Nanobody substitutions against BolA-like protein 3

The target was BolA-like protein 3 from Heterotrichida, and the sequence used may represent just one domain of it. The binding site lay along a helical stretch near the N-terminus, together with a strand and neighboring loop residues.

Target sequence: MALRIFRLVRSFSIELRVIEKIKKNLDDNAKIDVVDLSGGCGAMLQIKVSSDKFKGLTVVQQHRLVNKCIEGEDLHGFRLETSSLS

Starting nanobody, 122 residues: QVQLVESGGGLVQAGASLRLSCAASGSISDSDLLIFGWYRQAPGKQRELVAAIVVNYNLTNYADSVKGRFTISRDRAKNMVYLQMNSLKPEDTAVYYCNFQSVKGDTGSESWGQGTQVTVSS

Folding the sequences together gives this model.
């Protein structure tokens, strides 16, 4: 077991928790990309989520589903993009 | 097991740019996360993380001292990871190491390259 795994993973801990919550609570098959727009401090994240669970939903409804999945995270802000999988 | 070979180091003047490359080879077991990183170690100092990328999600992170100057990127087709270093300062002088981690559950593996020297003269 590598001692450095904990340190490196911790530097992404907010981002990885967000991804894990989306997969667990929305769609384990979702395609997710997360980019830290604030240079690594986690103050502003861009979150792109593609999921079949968004079919038939308006953009507002899609965003509400994602926001519910990550409820409770102490994010300063984020930018959300959602789409259906083709 | 993954093997890593760094290249692209050298001697440059302050303000110059340099691009480090890390060639990855070998086999990767099934994993939840694949993470490449660049570390550096100056004489008399501890090795420190410079930049990292979680390949699965294209998620990057940088040390505060290099934010806005360095960019980590990956060429998936060539199994290459790069560190573009712009606006180099004498404080960036160090041996730079490529690192790879694969994580599955609470286990994982780690590989290091041999390092490439970067020297920035004033």
């Amino acid at each position: 077991m590598a001692l450095r795994i904990f340190r490196l993973v911790r530097s992404f801990s907010i981002e990885l928790r967000v991804i894990e919550k989306i997969k667990k609570n929305l769609d384990d098959n979702a395609k997710i990309d997360v980019v830290d727009l604030s240079g690594g401090c986690g103050a502003m994240l861009q979150i792109k989520v593609s999921s079949d669970k968004f079919k038939g939903l308006t953009v507002v409804q899609q965003h509400r589903l994602v926001n519910k999945c990550i409820e409770g995270e102490d994010l300063h802000g984020f930018r959300l993009e959602t789409s259906s999988l083709s | 097991q993954v093997q890593l070979v760094e290249s692209g180091g050298g001697l440059v003047q302050a303000g110059a740019s340099l691009r480090l490359s890390c060639a990855a080879s070998g086999s990767i077991s099934d994993s939840d996360l694949l993470i490449f990183g660049w570390y550096r170690q100056a004489p008399g100092k501890q090795r420190e993380l410079v930049a990292a990328i979680v390949v699965n999600y294209n998620l990057t992170n940088y040390a505060d001292s290099v934010k806005g100057r360095f960019t980590i990127s990956r060429d998936r087709a060539k199994n290459m990871v790069y560190l573009q270093m712009n606006s180099l300062k004498p404080e960036d002088t160090a041996v730079y190491y490529c690192n790879f981690q694969s994580v599955k559950g609470d286990t994982g593996s780690e590989s290091w390259g041999q390092g490439t020297q970067v020297t920035v003269s004033s």

All structures and binding effects described here came from computation, and none was measured. Residues are numbered sequentially along each chain, not by an antibody numbering scheme. Each variant was made from, and compared with, the best design up to that point, called the parent sequence.

1. The first variant had alanine in place of Leu59, a CDR2 residue that packed against the target's Phe12, Glu15, Leu16 and Val34. For this variant, the predicted strength of binding shrank sharply, and the parent sequence was kept. No reliable bound arrangement emerged. Leucine had reached both the helix and the strand of the target, and a lone methyl group probably could not fill that largely hydrophobic space.

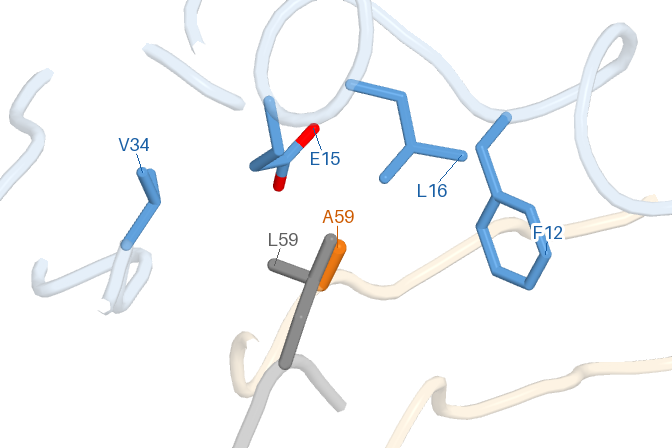
Alanine in place of Leu59 near the target's Phe12, Glu15, Leu16 and Val34, with the old side chain gray, the new one orange and target residues blue. In every panel, a dashed line is a polar contact in that particular model; the text goes by what most predictions agree on, which may be fewer bonds.

2. Next came aspartate in place of Leu33, in CDR1, where the leucine rested against the target's Leu16. Should this substitution be adopted, the prediction ran, the target would be held more weakly, so it was dropped. The nanobody could not be placed on the target with confidence. A carboxylate is costly to pull out of water, and a leucine neighbor would have offered it nothing in return.

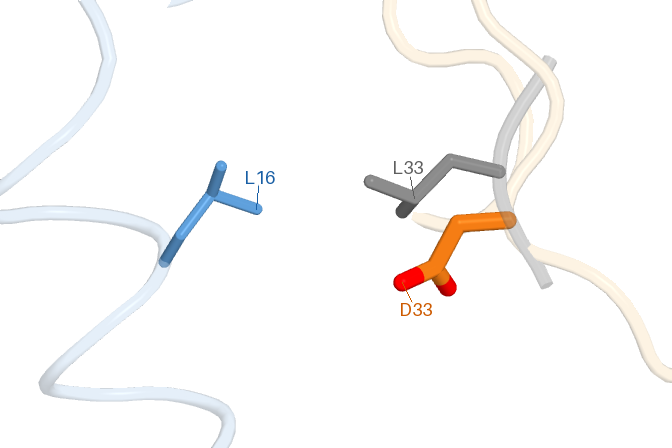
Aspartate in place of Leu33, shown with the target's Leu16.

3. In CDR3, asparagine was tried in place of Gln101, which lay against the target's Ile5 and Leu8. Predicted affinity for the target improved, and this variant became the parent sequence. Asn101 still met Ile5 but no longer reached Leu8, so the contacts alone did not explain the gain. Asparagine keeps the neutral amide on a side chain one methylene shorter, which may have sat more comfortably against the helix.

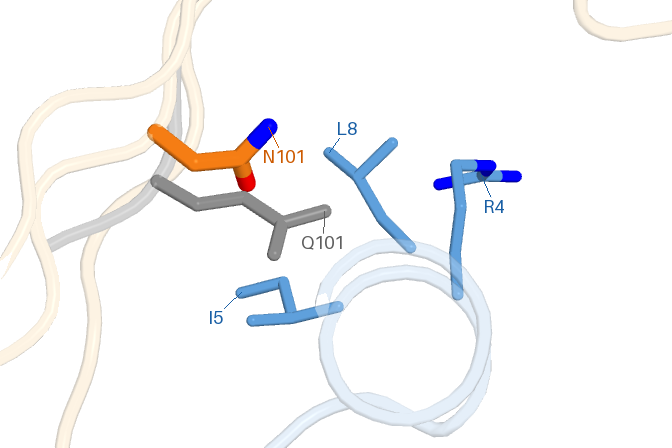
Asparagine in place of Gln101, shown with the target's Arg4, Ile5 and Leu8.

4. This variant had threonine in place of Tyr57. The CDR2 tyrosine packed against the target's Leu16, Ile19 and Ile32, and its backbone made a hydrogen bond with the backbone of the target's Val34. When the substitution was modeled, the complex was strongly destabilized, and Tyr57 stayed. There was no dependable binding geometry to inspect. Threonine was probably too small to cover the hydrophobic patch between helix and strand, and the ring may also have helped position the backbone bond.

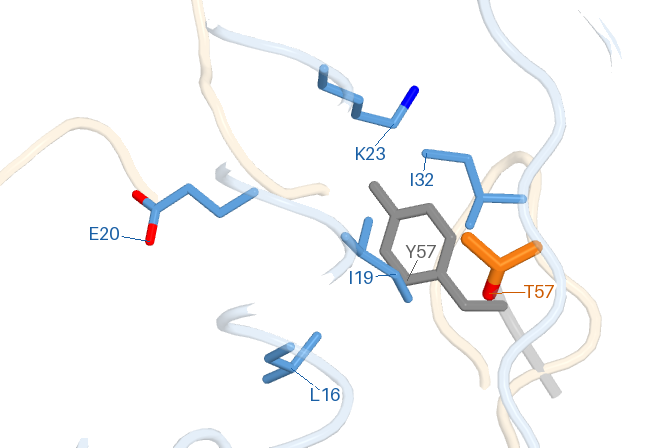
Threonine in place of Tyr57, shown with the target's Leu16, Ile19, Glu20, Lys23 and Ile32.

5. The same position was then given tryptophan in place of Tyr57, again replacing the ring that lay on the target's Leu16, Ile19 and Ile32. Predicted binding with tryptophan worsened greatly, and the parent sequence stood. The model again failed to settle on a convincing complex. With a smaller residue and a larger aromatic both faring badly, the patch appeared to need something close to tyrosine's size and shape.

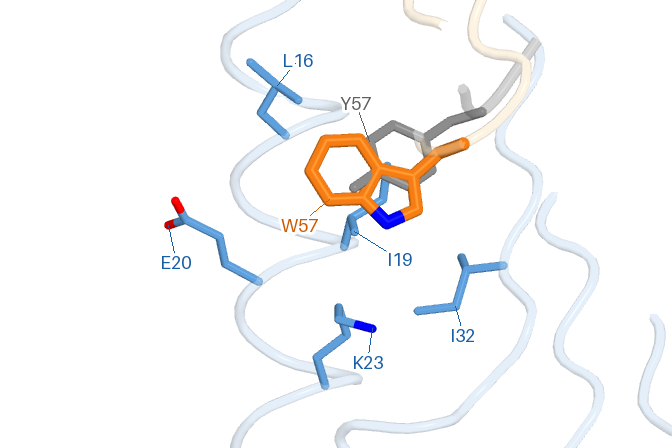
Tryptophan in place of Tyr57, shown with the target's Leu16, Ile19, Glu20, Lys23 and Ile32.

6. Arginine went in place of Ser109, a CDR3 residue that only grazed the target's Ile5. Here is what that did to the binder: it left predicted affinity about unchanged, and the substitution was not carried forward. Arg109 found no lasting partner on the target. The position seemed to sit at the rim of the interface, where a long, charged side chain could remain in water.

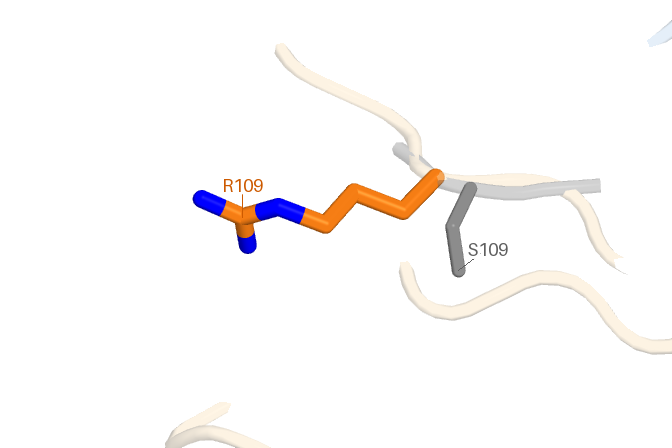
Arginine in place of Ser109, with no target residue close enough to be drawn.

7. One position along, aspartate was put in place of Glu110, which formed a salt bridge with the target's Arg4. For the aspartate variant, the computed strength of binding grew, making it the new parent sequence. Asp110 kept the salt bridge and also packed against the target's Ile5. Elsewhere, the nanobody's Tyr39 and Asn99 gained hydrogen bonds to Arg4, and its Leu59 reached the target's Ile19. The shorter acid may have held Arg4 where other polar groups could engage it too.

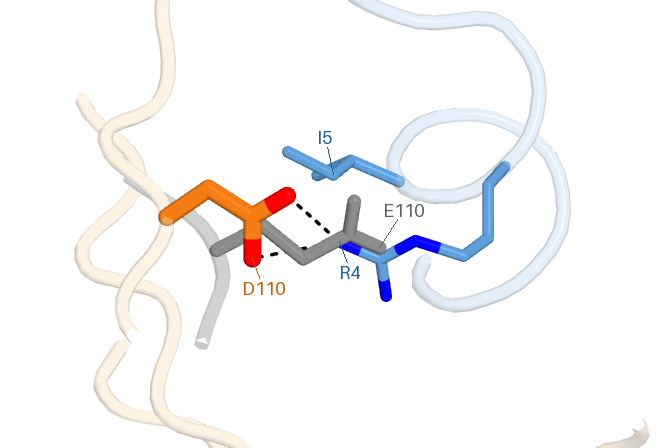
Aspartate in place of Glu110, shown with the target's Arg4 and Ile5.

8. The next variant carried tryptophan in place of Asn101, whose contact was with the target's Ile5. Should tryptophan be adopted there, the model indicated, the target would be held far more weakly, so asparagine was retained. Trp101 spread across the target's Met1, Arg4, Ile5 and Leu8, and the nanobody's Val103 picked up Ile5. However, the nanobody's Tyr39 lost both its hydrogen bond and its packing with Arg4, and its Leu33 lost touch with the target's Val9. The bulky ring probably made its own contacts by pushing the helix out of a better fit.

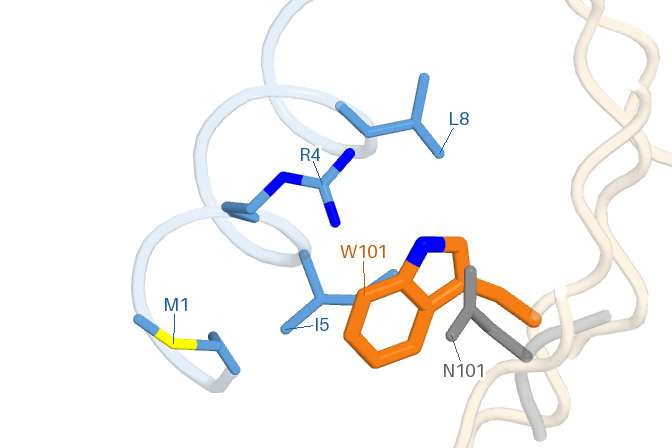
Tryptophan in place of Asn101, shown with the target's Met1, Arg4, Ile5 and Leu8.

9. Glycine was then tried in place of Asn99, a CDR3 residue hydrogen-bonded to the target's Arg4. Expected affinity after this substitution was much reduced, and it was discarded. The variant gave no trustworthy bound structure. Glycine removed one of the arginine's partners, and its flexibility may also have loosened the base of CDR3. This variant could not separate the two effects.

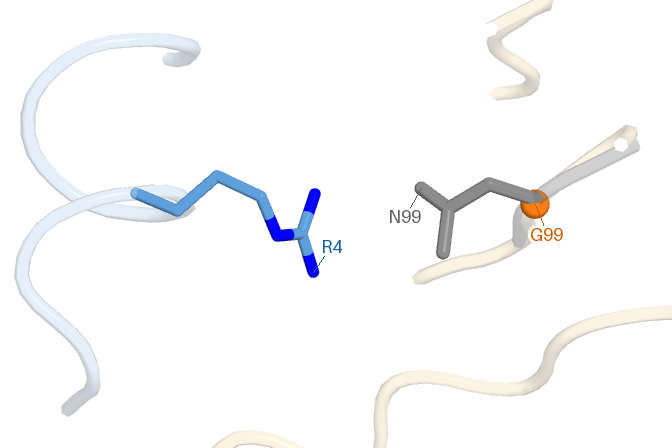
Glycine in place of Asn99, laid onto the parent sequence's bound structure and shown with the target's Arg4.

10. Another variant had glutamate in place of Asn101, the amide resting on the target's Ile5. When glutamate was modeled, the complex was severely destabilized, leaving the parent sequence as it was. How this variant would sit on the target remained uncertain. Although the target's Arg4 was nearby, the substitution added both length and charge beside hydrophobic residues, and either could have been costly.

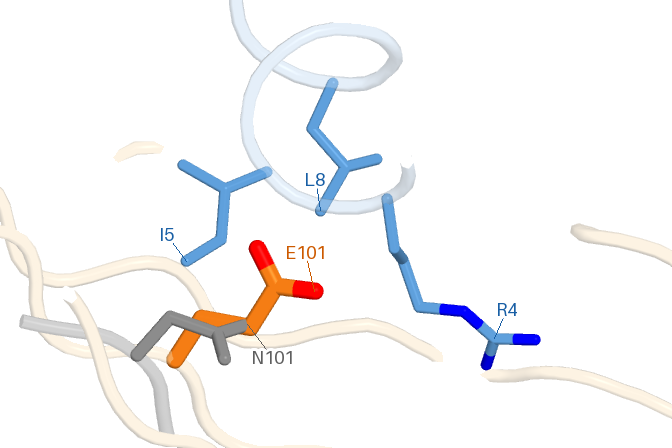
Glutamate in place of Asn101, shown with the target's Arg4, Ile5 and Leu8.

11. Aspartate in place of Asn101 changed the charge, with almost no change in size, of the side chain lying against the target's Ile5. Binding with aspartate was predicted to worsen, and it was not kept. Asp101 still touched Ile5 and formed a salt bridge with the target's Arg4, while the nanobody's Asp110 lost its own contact with Ile5. Arg4 already had an acidic partner in Asp110, so the new bridge may not have repaid the cost of burying another carboxylate close by.

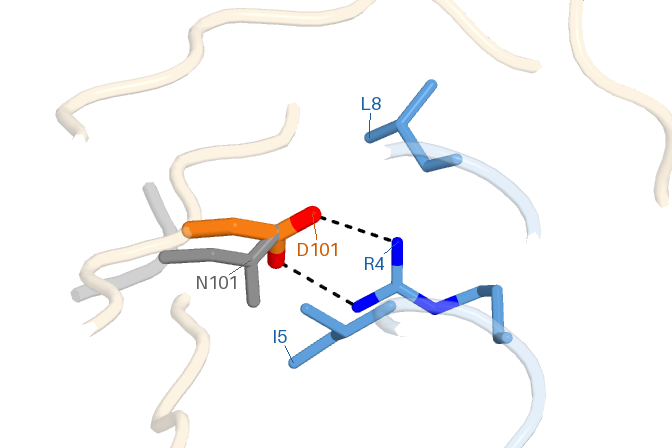
Aspartate in place of Asn101, shown with the target's Arg4, Ile5 and Leu8.

12. Glutamine in place of Asn101 restored the starting residue next to the target's Ile5, this time with Asp110 present in the nanobody. Here is what the reversal did: it lowered predicted affinity by a wide margin, and Asn101 remained. Gln101 only brushed Ile5. As with tryptophan, the nanobody's Tyr39 lost its hold on the target's Arg4, and its Leu33 parted from the target's Val9. Taken together, the variants at this position suggested a tight space best suited to a short, uncharged side chain.

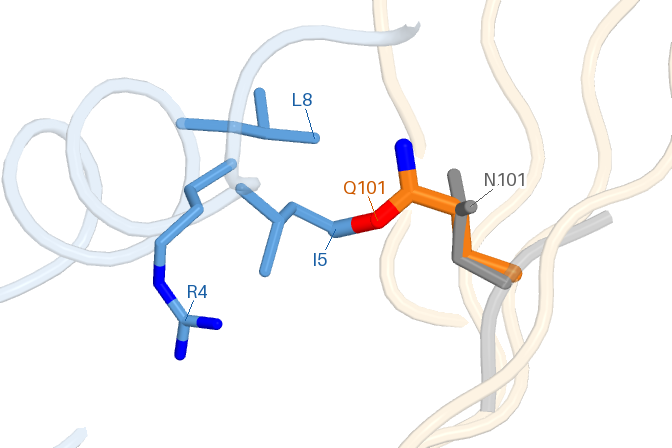
Glutamine in place of Asn101, shown with the target's Arg4, Ile5 and Leu8.

13. Proline was introduced in place of Ser109, which had only marginal contact with the target's Ile5. For the proline variant, the modeled strength of binding shrank steeply, and the serine was kept. No well-defined complex was obtained. So faint a contact could hardly account for the loss. More likely, proline's restricted backbone and missing amide hydrogen distorted CDR3 right beside Asp110.

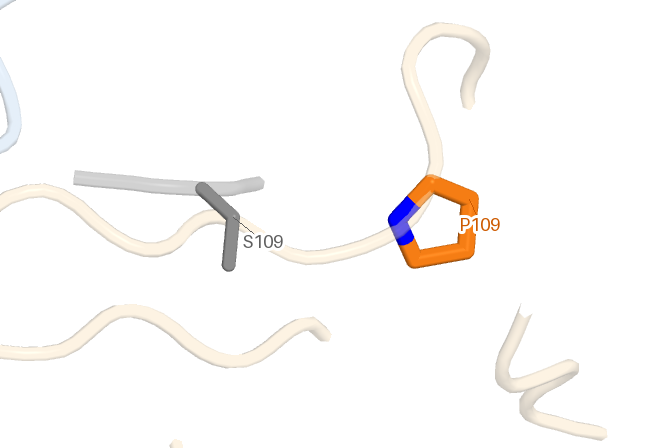
Proline in place of Ser109, laid onto the parent sequence's bound structure, with no target residue close enough to be drawn.

14. Methionine in place of Ser109 was a further change to the residue skimming the target's Ile5. Should methionine be adopted, the calculation suggested, the target would be held about equally tightly, so the parent sequence did not change. Met109 scarcely met Ile5 either, and the nanobody's Asn101 lost its packing there. Along with the arginine and proline results, this implied that the backbone mattered more than the side chain at this position.

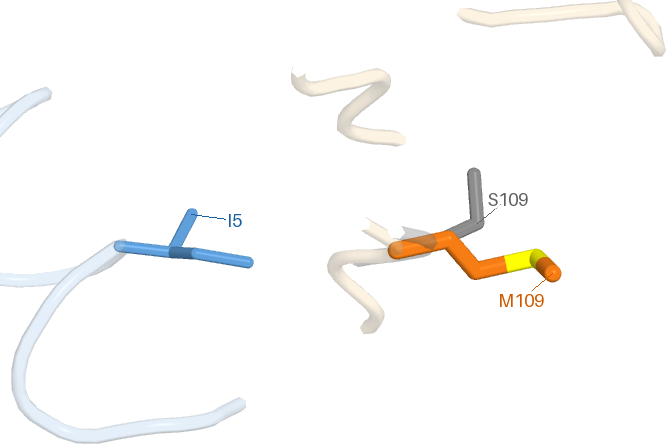
Methionine in place of Ser109, shown with the target's Ile5.

15. Back in CDR1, lysine went in place of Ile35, which packed against the target's Leu8. Computed affinity after the substitution was greatly reduced, and isoleucine stayed. The nanobody no longer had a credible placement on the target. Lysine probably forced a charge into a hydrophobic contact, on a stretch of helix that already carried a positive charge at Arg4.

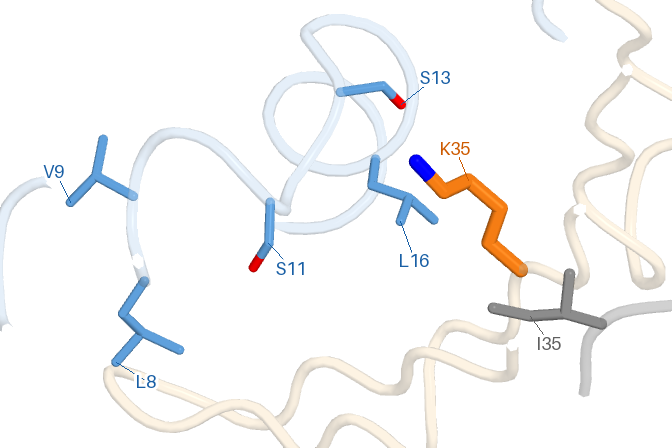
Lysine in place of Ile35, shown with the target's Leu8, Val9, Ser11, Ser13 and Leu16.

16. In CDR2, glycine was put in place of Asn58, which lightly touched the target's Asp33, Val34 and Val35. When glycine was modeled, the complex was stabilized, and the substitution was carried forward. Gly58 made only faint contact with Val34. The nanobody's Tyr62 gained packing against the target's Gly40, while its Asn101 lost packing against the target's Ile5. These changes did not clearly explain the gain. Glycine tolerates backbone angles that strain other residues, and it may have let Tyr57 and Leu59 on either side settle more easily.

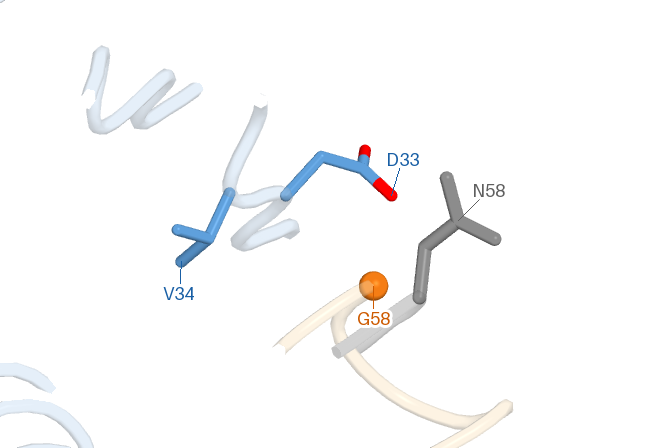
Glycine in place of Asn58, shown with the target's Asp33 and Val34.

The best design overall combined asparagine in place of Gln101, aspartate in place of Glu110 and glycine in place of Asn58. It was predicted to bind far better than the starting nanobody, although its modeled interface carried only moderate confidence.

Final sequence: QVQLVESGGGLVQAGASLRLSCAASGSISDSDLLIFGWYRQAPGKQRELVAAIVVNYGLTNYADSVKGRFTISRDRAKNMVYLQMNSLKPEDTAVYYCNFNSVKGDTGSDSWGQGTQVTVSS

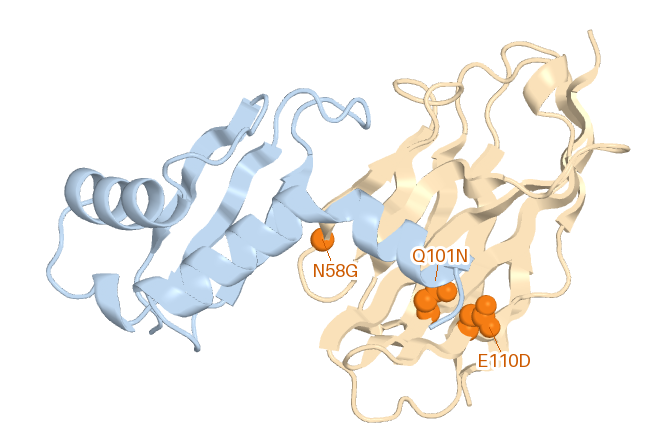
The whole final complex, with the target pale blue, the nanobody pale orange and the side chains that differ from the start as orange spheres.

For this target, the predictions favored a close hydrophobic fit along the helix and into its junction with the strand. On the nanobody, that meant tyrosine at 57 against the target's Leu16, Ile19 and Ile32, and leucine at 59 against Phe12, Glu15, Leu16, Ile19 and Val34, with glycine between them at 58. It also meant nonpolar side chains at 33, facing the target's Val9 and Leu16, and at 35, facing its Leu8. The nanobody's Ala52, Val54 and Asn61 lay against the target's Phe12, and its Arg76 paired with the target's Asp33, but none of these was varied.

Around the target's Arg4, the predictions favored one short acid, the nanobody's Asp110, backed by neutral hydrogen-bonding partners: Tyr39, Asn99 and, in the final model, Asn101. They went against charges at 33 and 35, a small residue at 59, threonine or tryptophan at 57, glycine at 99, proline at 109, and anything longer or acidic at 101. Every retained substitution shortened a side chain, but shortening appeared to pay only where the interactions that mattered were preserved.